# Tuning a minibinder against a bacterial Aha1-like protein

The target is a bacterial Activator of Hsp90 ATPase homologue 1/2-like C-terminal domain-containing protein.

Target sequence: MTTTSHRTATTSDRELVLTRHIEAPREKLFKAWTTPELLTQWFAPKPWSTPRAELDVRPGGANFVVMRGPDGTDFPNRGVYLEVVPNERLVFTDAYTEAWKPSEKPFMTVVLTFEEEAGPNGPGTRYTARVMHWTVADREAHEKMGFHEGWGQCTDQLAELVGAPKPTA

Starting binder sequence: RKMTKKDRKKLKKILKALKKSVENSNDNAKEFYEKLKDKVDNDGDADLDDVISLIEFMFWMYGVGSDEAMELLEELK

The predicted pose of the binder on its target:
């Protein structure tokens, strides 16, 4: 007997996932991710800052973000968007530094989803960051080096920007 | 904290321990590493805690690391 199964969502051993309820409309969270003047206010985990962002938010568009260390040194980061579904889904990767220019070695692809979710104080967002790596070793290294702490702090900063209380699991 | 000669020597050892991981990393991580290396090698006024923060940022942002580098960093902290 052969059973045909529907495609199932499986957690890859190469993925790290952070999900939170944020007491804000998903439109505000999506705007905070896709508006350079907002991204610069929350993105880098303190004591780092984000002095500059240039975001061409479309499939194949360039993603350029400068992060500034506590010593004042600037570190540019380049990638591209793969998928943009307004207020629902945003996907970007470091596998390309420009639309058609492969990076020497990719590290991660980030899938953000913003789903409407009822919360204790009214409607909010189930915010999920699914970070996919090319190897198990890269995923293990990322987790050991502080993925949950870093993305958690950045997510707290996002919530603060949009006027929401601290996100919950 | 002010960086001593001993601290700088240990930082150089950390950077050496990270070199292979960085060579196998993406362009963003390589650029970060080169700026970090320049600061450790050439900035006589560098603050130790700032450099530790840069190293930890490289770890979690780019997944660059090694057990040796982490152990050496903990000794500085």
């Amino acid at each position: 007997m052969t059973t045909t199964s529907h495609r199932t969502a499986t957690t890859s051993d190469r993925e790290l996932v952070l999900t939170r309820h944020i007491e804000a409309p998903r439109e505000k969270l999506f705007k905070a991710w896709t508006t350079p003047e907002l991204l610069t206010q929350w993105f880098a985990p303190k004591p780092w800052s984000t002095p500059r962002a240039e975001l061409d938010v479309r499939p194949g568009g360039a993603n350029f973000v400068v992060m500034r260390g506590p010593d004042g040194t600037d570190f540019p980061n380049r990638g591209v968007y793969l998928e943009v579904v307004p207020n629902e889904r945003l996907v970007f990767t470091d596998a390309y530094t420009e639309a058609w220019k492969p990076s020497e070695k990719p590290f991660m692809t980030v899938v953000l989803t913003f789903e409407e979710e009822a919360g204790p104080n009214g409607p909010g967002t189930r915010y999920t960051a699914r970070v996919m790596h090319w190897t198990v070793a890269d995923r293990e290294a990322h987790e050991k080096m502080g993925f949950h702490e870093g993305w958690g702090q950045c997510t707290d900063q996002l919530a603060e920007l949009v006027g929401a209380p601290k996100p919950t699991a | 904290r002010k960086m001593t000669k001993k601290d700088r020597k240990k930082l150089k050892k950390i950077l050496k321990a990270l070199k292979k991981s960085v060579e196998n990393s993406n362009d963003n991580a390589k650029e970060f590493y080169e700026k970090l290396k320049d600061k450790v090698d050439n900035d006589g006024d560098a603050d130790l805690d700032d450099v530790i923060s840069l190293i930890e940022f490289m770890f979690w942002m780019y997944g660059v690391g090694s057990d040796e580098a982490m152990e050496l960093l903990e000794e500085l902290k």

Every structure here is computed, and every binding outcome is inferred from those structures rather than measured.

## Helix 3 and its neighbours

Round 1 puts valine in place of the binder's Met61 and asparagine in place of Tyr62. In helix 3, the methionine rests on target Met67, while the tyrosine touches and hydrogen-bonds to target Asn77. Predicted affinity decreases, so the starting design remains the baseline, the best design so far. No reliable bound arrangement emerges. The shorter side chains may fail to reach their partners, though neither swap can be blamed alone.

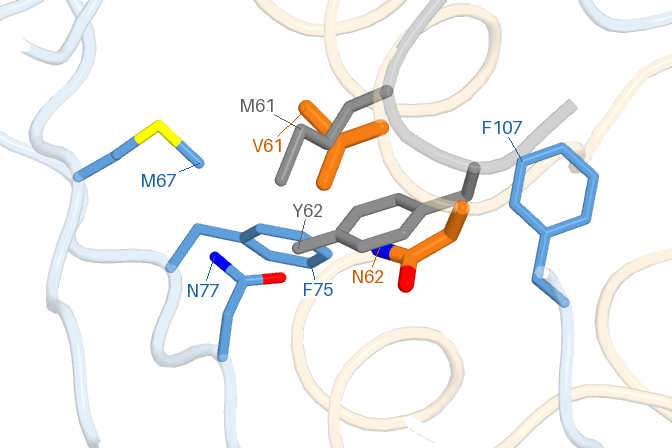
Valine at 61 and asparagine at 62 near target Met67 and Asn77, with old side chains gray, new ones orange and target residues blue. The close-ups each come from a single predicted structure, whose polar contacts are dashed; a bond that most other predictions lack is treated as absent in the text.

Round 2 tries tryptophan in place of Phe57, which nestles against target Pro45, Trp48 and Met67, and proline in place of Asp67, which forms a salt bridge from helix 4 to target Lys144. The predicted verdict for binding is impairment, and both are dropped. The binder cannot be placed with confidence. The larger ring may crowd its site, or proline may cost the charge pair and distort the helix.

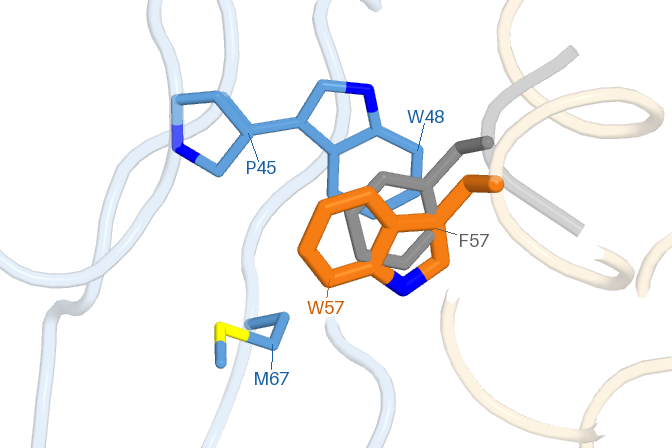
Tryptophan in place of Phe57, beside target Pro45, Trp48 and Met67.

Round 3 introduces arginine in place of Lys30, helix 2's salt-bridge partner for target Glu104, and lysine in place of Met70, which leans from helix 4 on target Lys144 and Met145. The pair leaves predicted binding as it is and is not kept. Arg30 only grazes target Glu104, while Lys70 touches target Met145 and hydrogen-bonds to the backbone of target Lys144. Loss and gain may cancel.

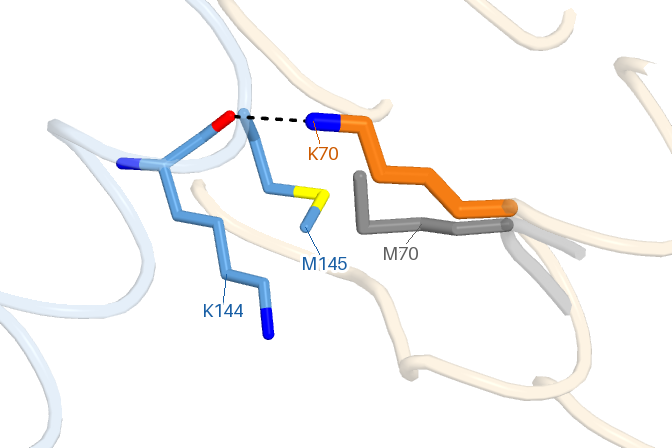
Lysine in place of Met70, beside target Lys144 and Met145.

## Around the target's Pro70–Arg78 segment

Round 4 sets proline in place of Asp50, a helix 3 residue lying against target Pro70 and Asp71. Predicted binding comes out weaker than for the baseline, which stands. No dependable complex is found. Proline lacks a backbone amide hydrogen and may disturb the helix where it meets this loop.

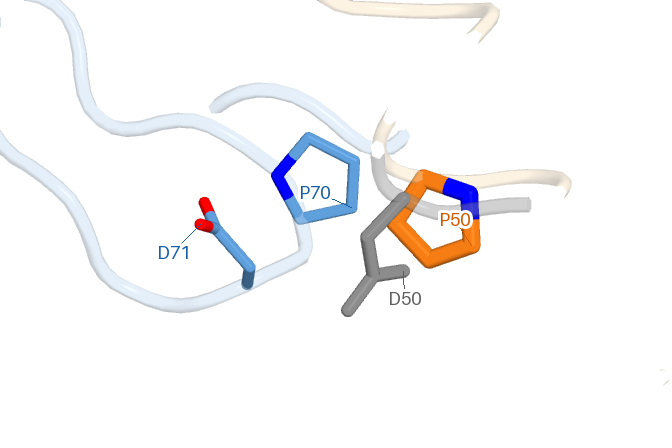
Proline in place of Asp50, beside target Pro70 and Asp71.

Round 5 uses glutamine in place of Asn28, which reaches from helix 2 to touch target Asn77 and hydrogen-bond to the backbone of target Arg78. Computed affinity is maintained, and the baseline stays. Gln28 merely brushes the strand, and binder Asn26, Glu31 and Tyr62 lose contacts. New packing of Trp60 on target Trp151 and Met61 on target Asn77 may compensate.

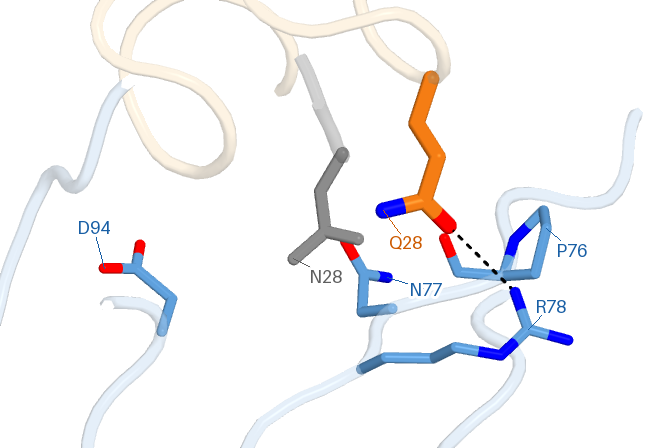
Glutamine in place of Asn28, near target Pro76, Asn77 and Arg78.

Round 6 puts glutamate in place of Lys39, a helix 2 residue salt-bridged to target Asp71. The expected result is impaired binding, so lysine stays. The binder's placement becomes uncertain, plausibly because an attractive charge pair turns repulsive.

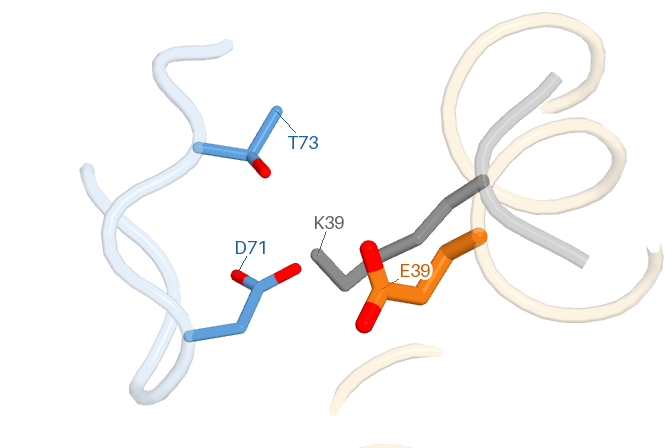
Glutamate in place of Lys39, near target Asp71 and Thr73.

## The margins of the interface

Round 7 tries valine in place of Ile55, a helix 3 residue with no persistent target contact. The swap leaves modelled binding unchanged and is set aside. Valine does not engage the target either, which probably explains the tolerance.

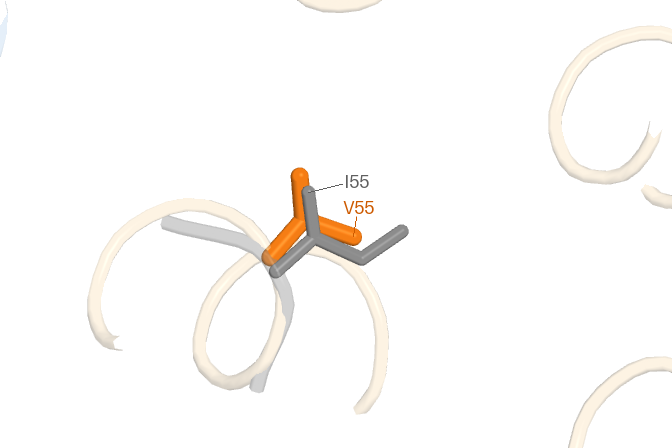
Valine in place of Ile55, with no target residue near enough to draw.

Round 8 introduces leucine in place of Ser25, a loop residue that skims target Lys105. Predicted binding comes out about equal to the baseline, which is retained. Leucine makes the same glancing contact, so its bulk apparently goes unused. Elsewhere, Trp60 loses a backbone hydrogen bond to target His142, and Tyr62 its packing against target Asn77.

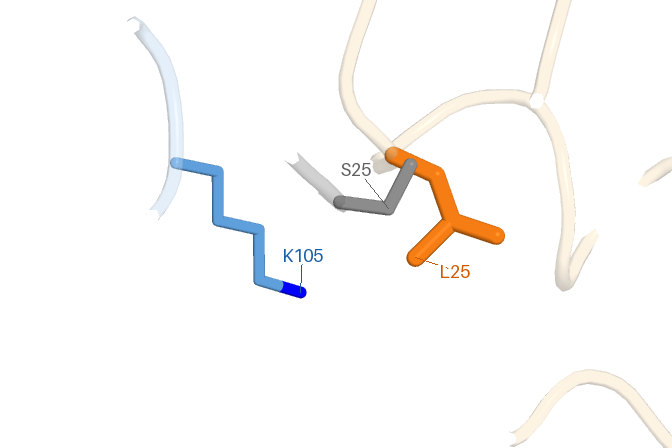
Leucine in place of Ser25, beside target Lys105.

## Along the binding face of helix 3

Round 9 combines glutamate in place of Asp49, which has no lasting target contact, with methionine in place of Phe59, which rests on target Met145. Predicted affinity increases, and both swaps enter the baseline. Glu49 stays unengaged, Met59 keeps the same partner, and Leu54 gains packing on target Asp71 as Tyr62 loses it on target Asn77. Flexible methionine may fit better, or glutamate may steady the helix; the contacts do not settle which.

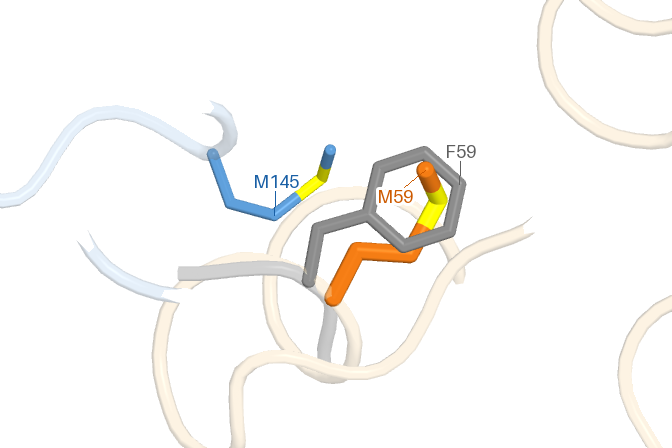
Methionine in place of Phe59, beside target Met145.

Round 10 sets glutamate in place of Trp60, which covers target Pro45, Gly146 and Gly150 and hydrogen-bonds to the backbone of target Gly146. The computed verdict is impaired binding, and tryptophan stays. Glu60 touches target Met145 and Gly146 and makes backbone-mediated hydrogen bonds with target His142 and Gly150, but binder Leu54 and Met61 lose packing. Polar bonds seem a poor substitute for a broad ring.

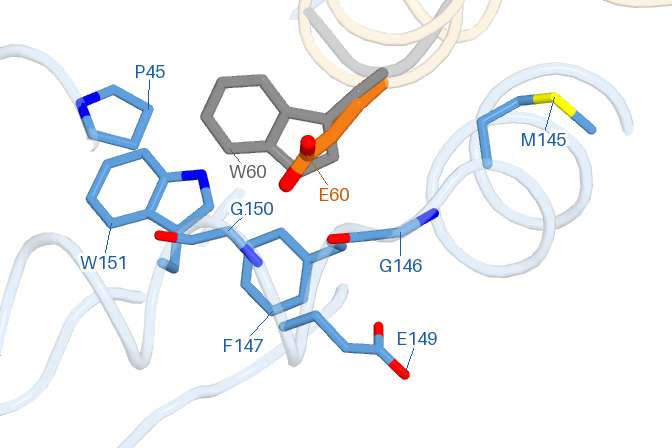
Glutamate in place of Trp60, near target Met145, Gly146 and Gly150.

Round 11 tries phenylalanine in place of Asp50, against target Pro70 and Asp71. The swap weakens predicted binding and is discarded. As with proline, no convincing complex appears, suggesting that this spot suits a small polar residue.

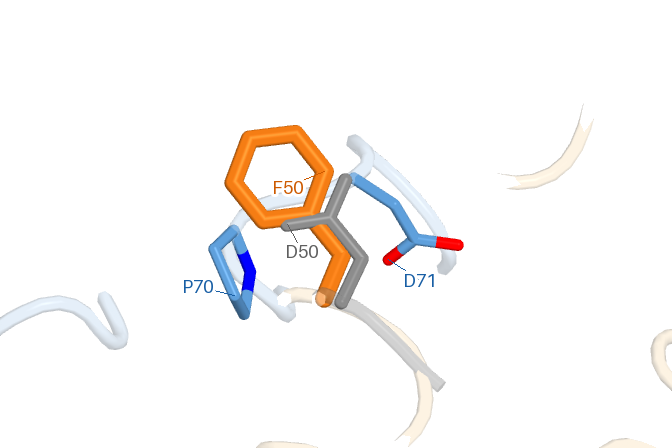
Phenylalanine in place of Asp50, beside target Pro70 and Asp71.

Round 12 puts tyrosine in place of Lys39, which pairs with target Asp71 from neighbouring helix 2. Modelled binding comes out weaker than for the baseline, so lysine remains. The bound position is again unresolved. Since tyrosine is neutral, losing the positive charge may be costly even without repulsion.

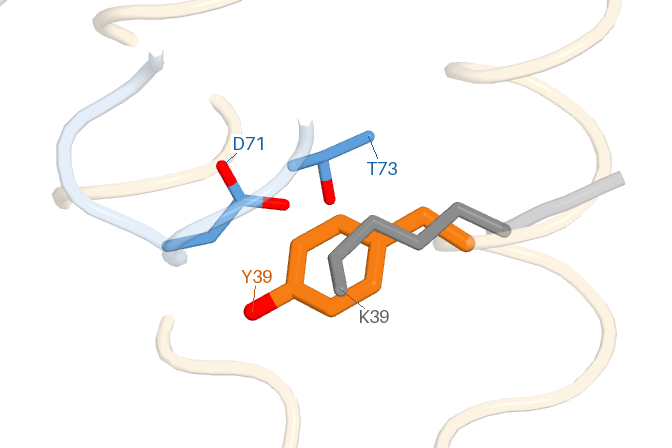
Tyrosine in place of Lys39, near target Asp71 and Thr73.

Round 13 uses histidine in place of Trp60, the ring over target Pro45, Gly146 and Gly150. Predicted affinity decreases sharply, and the baseline stands. No trustworthy arrangement is found. Glycines leave the target's backbone exposed, and histidine is probably too small and polar to cover it.

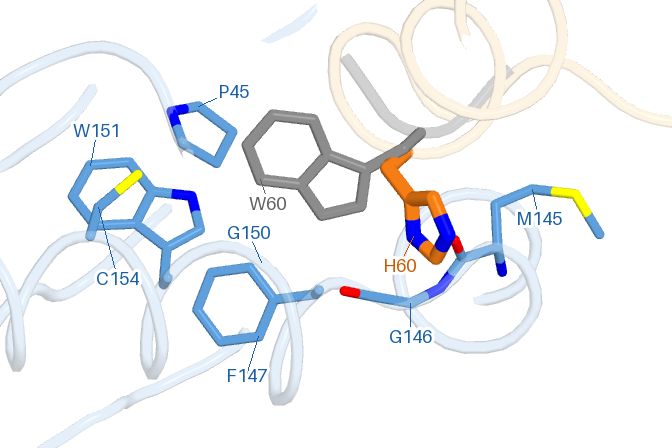
Histidine in place of Trp60, near target Pro45, Gly146 and Gly150.

Round 14 introduces phenylalanine in place of Met61, which contacts target Met67. The predicted verdict is a large improvement in binding, making this the new baseline. Phe61 keeps that contact and also reaches target Asn77. A rigid aromatic ring likely fills this largely nonpolar site more completely than methionine.

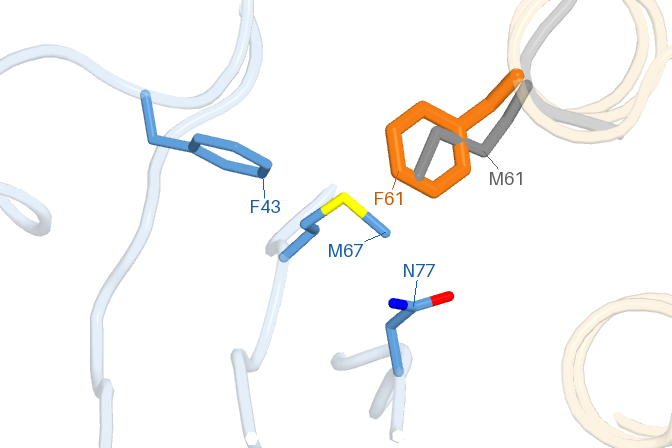
Phenylalanine in place of Met61, among target Phe43, Met67 and Asn77.

Round 15 pairs alanine in place of Asp50, against target Pro70 and Asp71, with tyrosine in place of Phe61, against target Met67 and Asn77. Together they greatly weaken predicted binding, and neither is kept. Ala50 scarcely reaches target Pro70, Tyr61 retains target Met67 and hydrogen-bonds to target Asn77, and Trp60 loses target Met145. Lost loop contact, the cost of burying a hydroxyl, or both could be responsible.

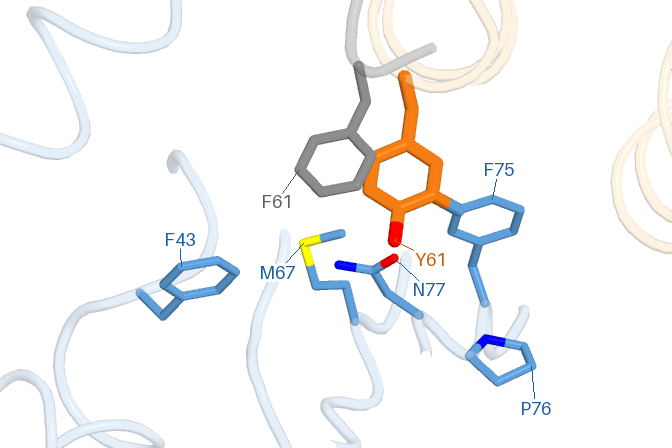
Tyrosine in place of Phe61, among target Phe43, Met67 and Asn77.

## The target's Lys105 loop and glycine patch

Round 16 sets serine in place of Asn26, a binder loop residue hydrogen-bonded to target Asp94. Predicted binding comes out stronger than for the baseline, and serine is carried forward. Ser26 settles against target Phe107, and binder Asp27 gains hydrogen bonds to the backbone of target Lys105. The smaller residue may let the loops draw together, outweighing contacts lost by binder Trp60 and Phe61.

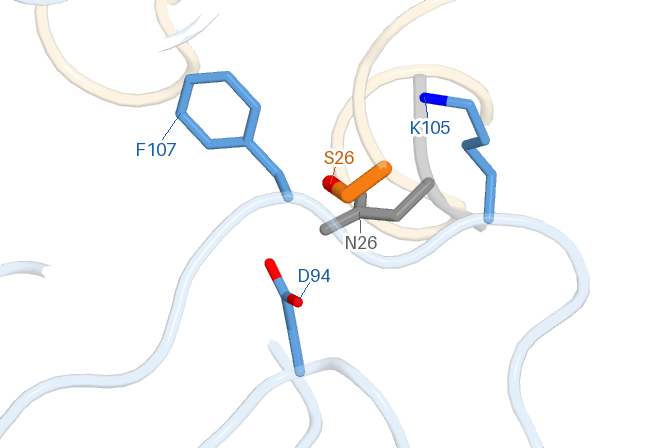
Serine in place of Asn26, near target Asp94, Lys105 and Phe107.

Round 17 combines valine in place of the unengaged Ile55 with phenylalanine in place of Trp60, which now spans target Pro45, Gly146, Gly150 and Trp151. Predicted affinity decreases steeply, and both are dropped. Phe60 touches only the glycines, and Asp27 loses its backbone-to-backbone bond with target Lys105. Valine alone was neutral in an earlier baseline, so the smaller ring is the likelier cause.

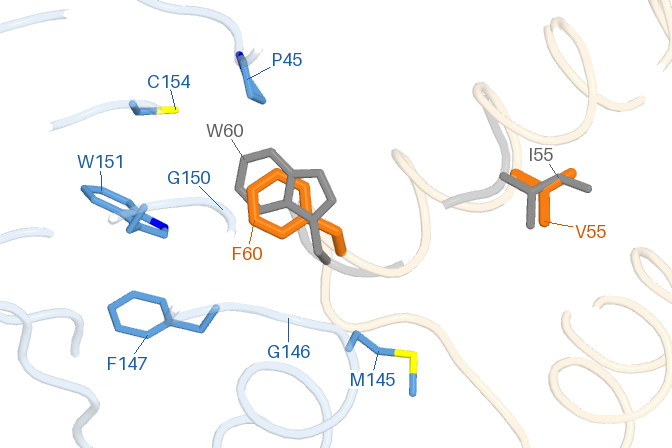
Phenylalanine at 60 and valine at 55, shown with target Pro45, Gly146, Gly150 and Trp151.

## The whole interface

The best design, from round 16, carries Ser26, Glu49, Met59 and Phe61. It has a confidently modelled interface and is predicted to bind far better than the start.

Final binder sequence: RKMTKKDRKKLKKILKALKKSVENSSDNAKEFYEKLKDKVDNDGDADLEDVISLIEFMMWFYGVGSDEAMELLEELK

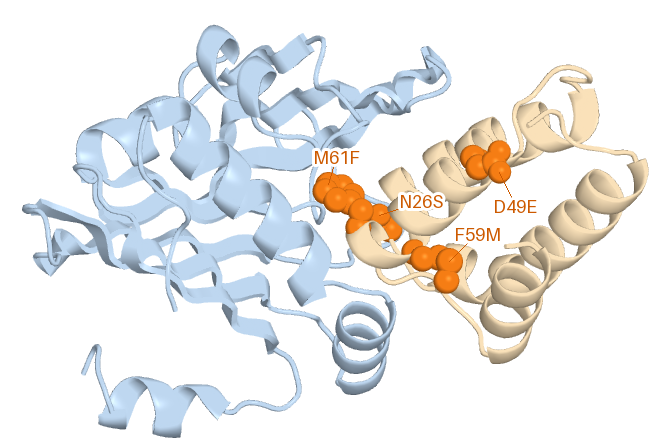
The final complex, with the target pale blue, the binder pale orange and the changed side chains as orange spheres.

The predictions favor an aromatic face on helix 3: Phe57 against target Pro45 and Trp48, Trp60 across the glycine patch, and Phe61 against target Phe43 and Met67. Around it, they favor positive Lys39 opposite target Asp71, aspartate at 50 beside target Pro70, and a small serine at 26 near target Phe107. Glu49 and Met59 are supported only as a pair, while positions 25, 28 and 55 tolerate the single swaps tried.

They disfavor shrinking Trp60, removing the positive charge at 39, and putting proline or a bulky ring at 50. Tryptophan at 57, valine or tyrosine at 61, asparagine at 62, proline at 67 and alanine at 50 also warrant caution, though each appears only in a double swap.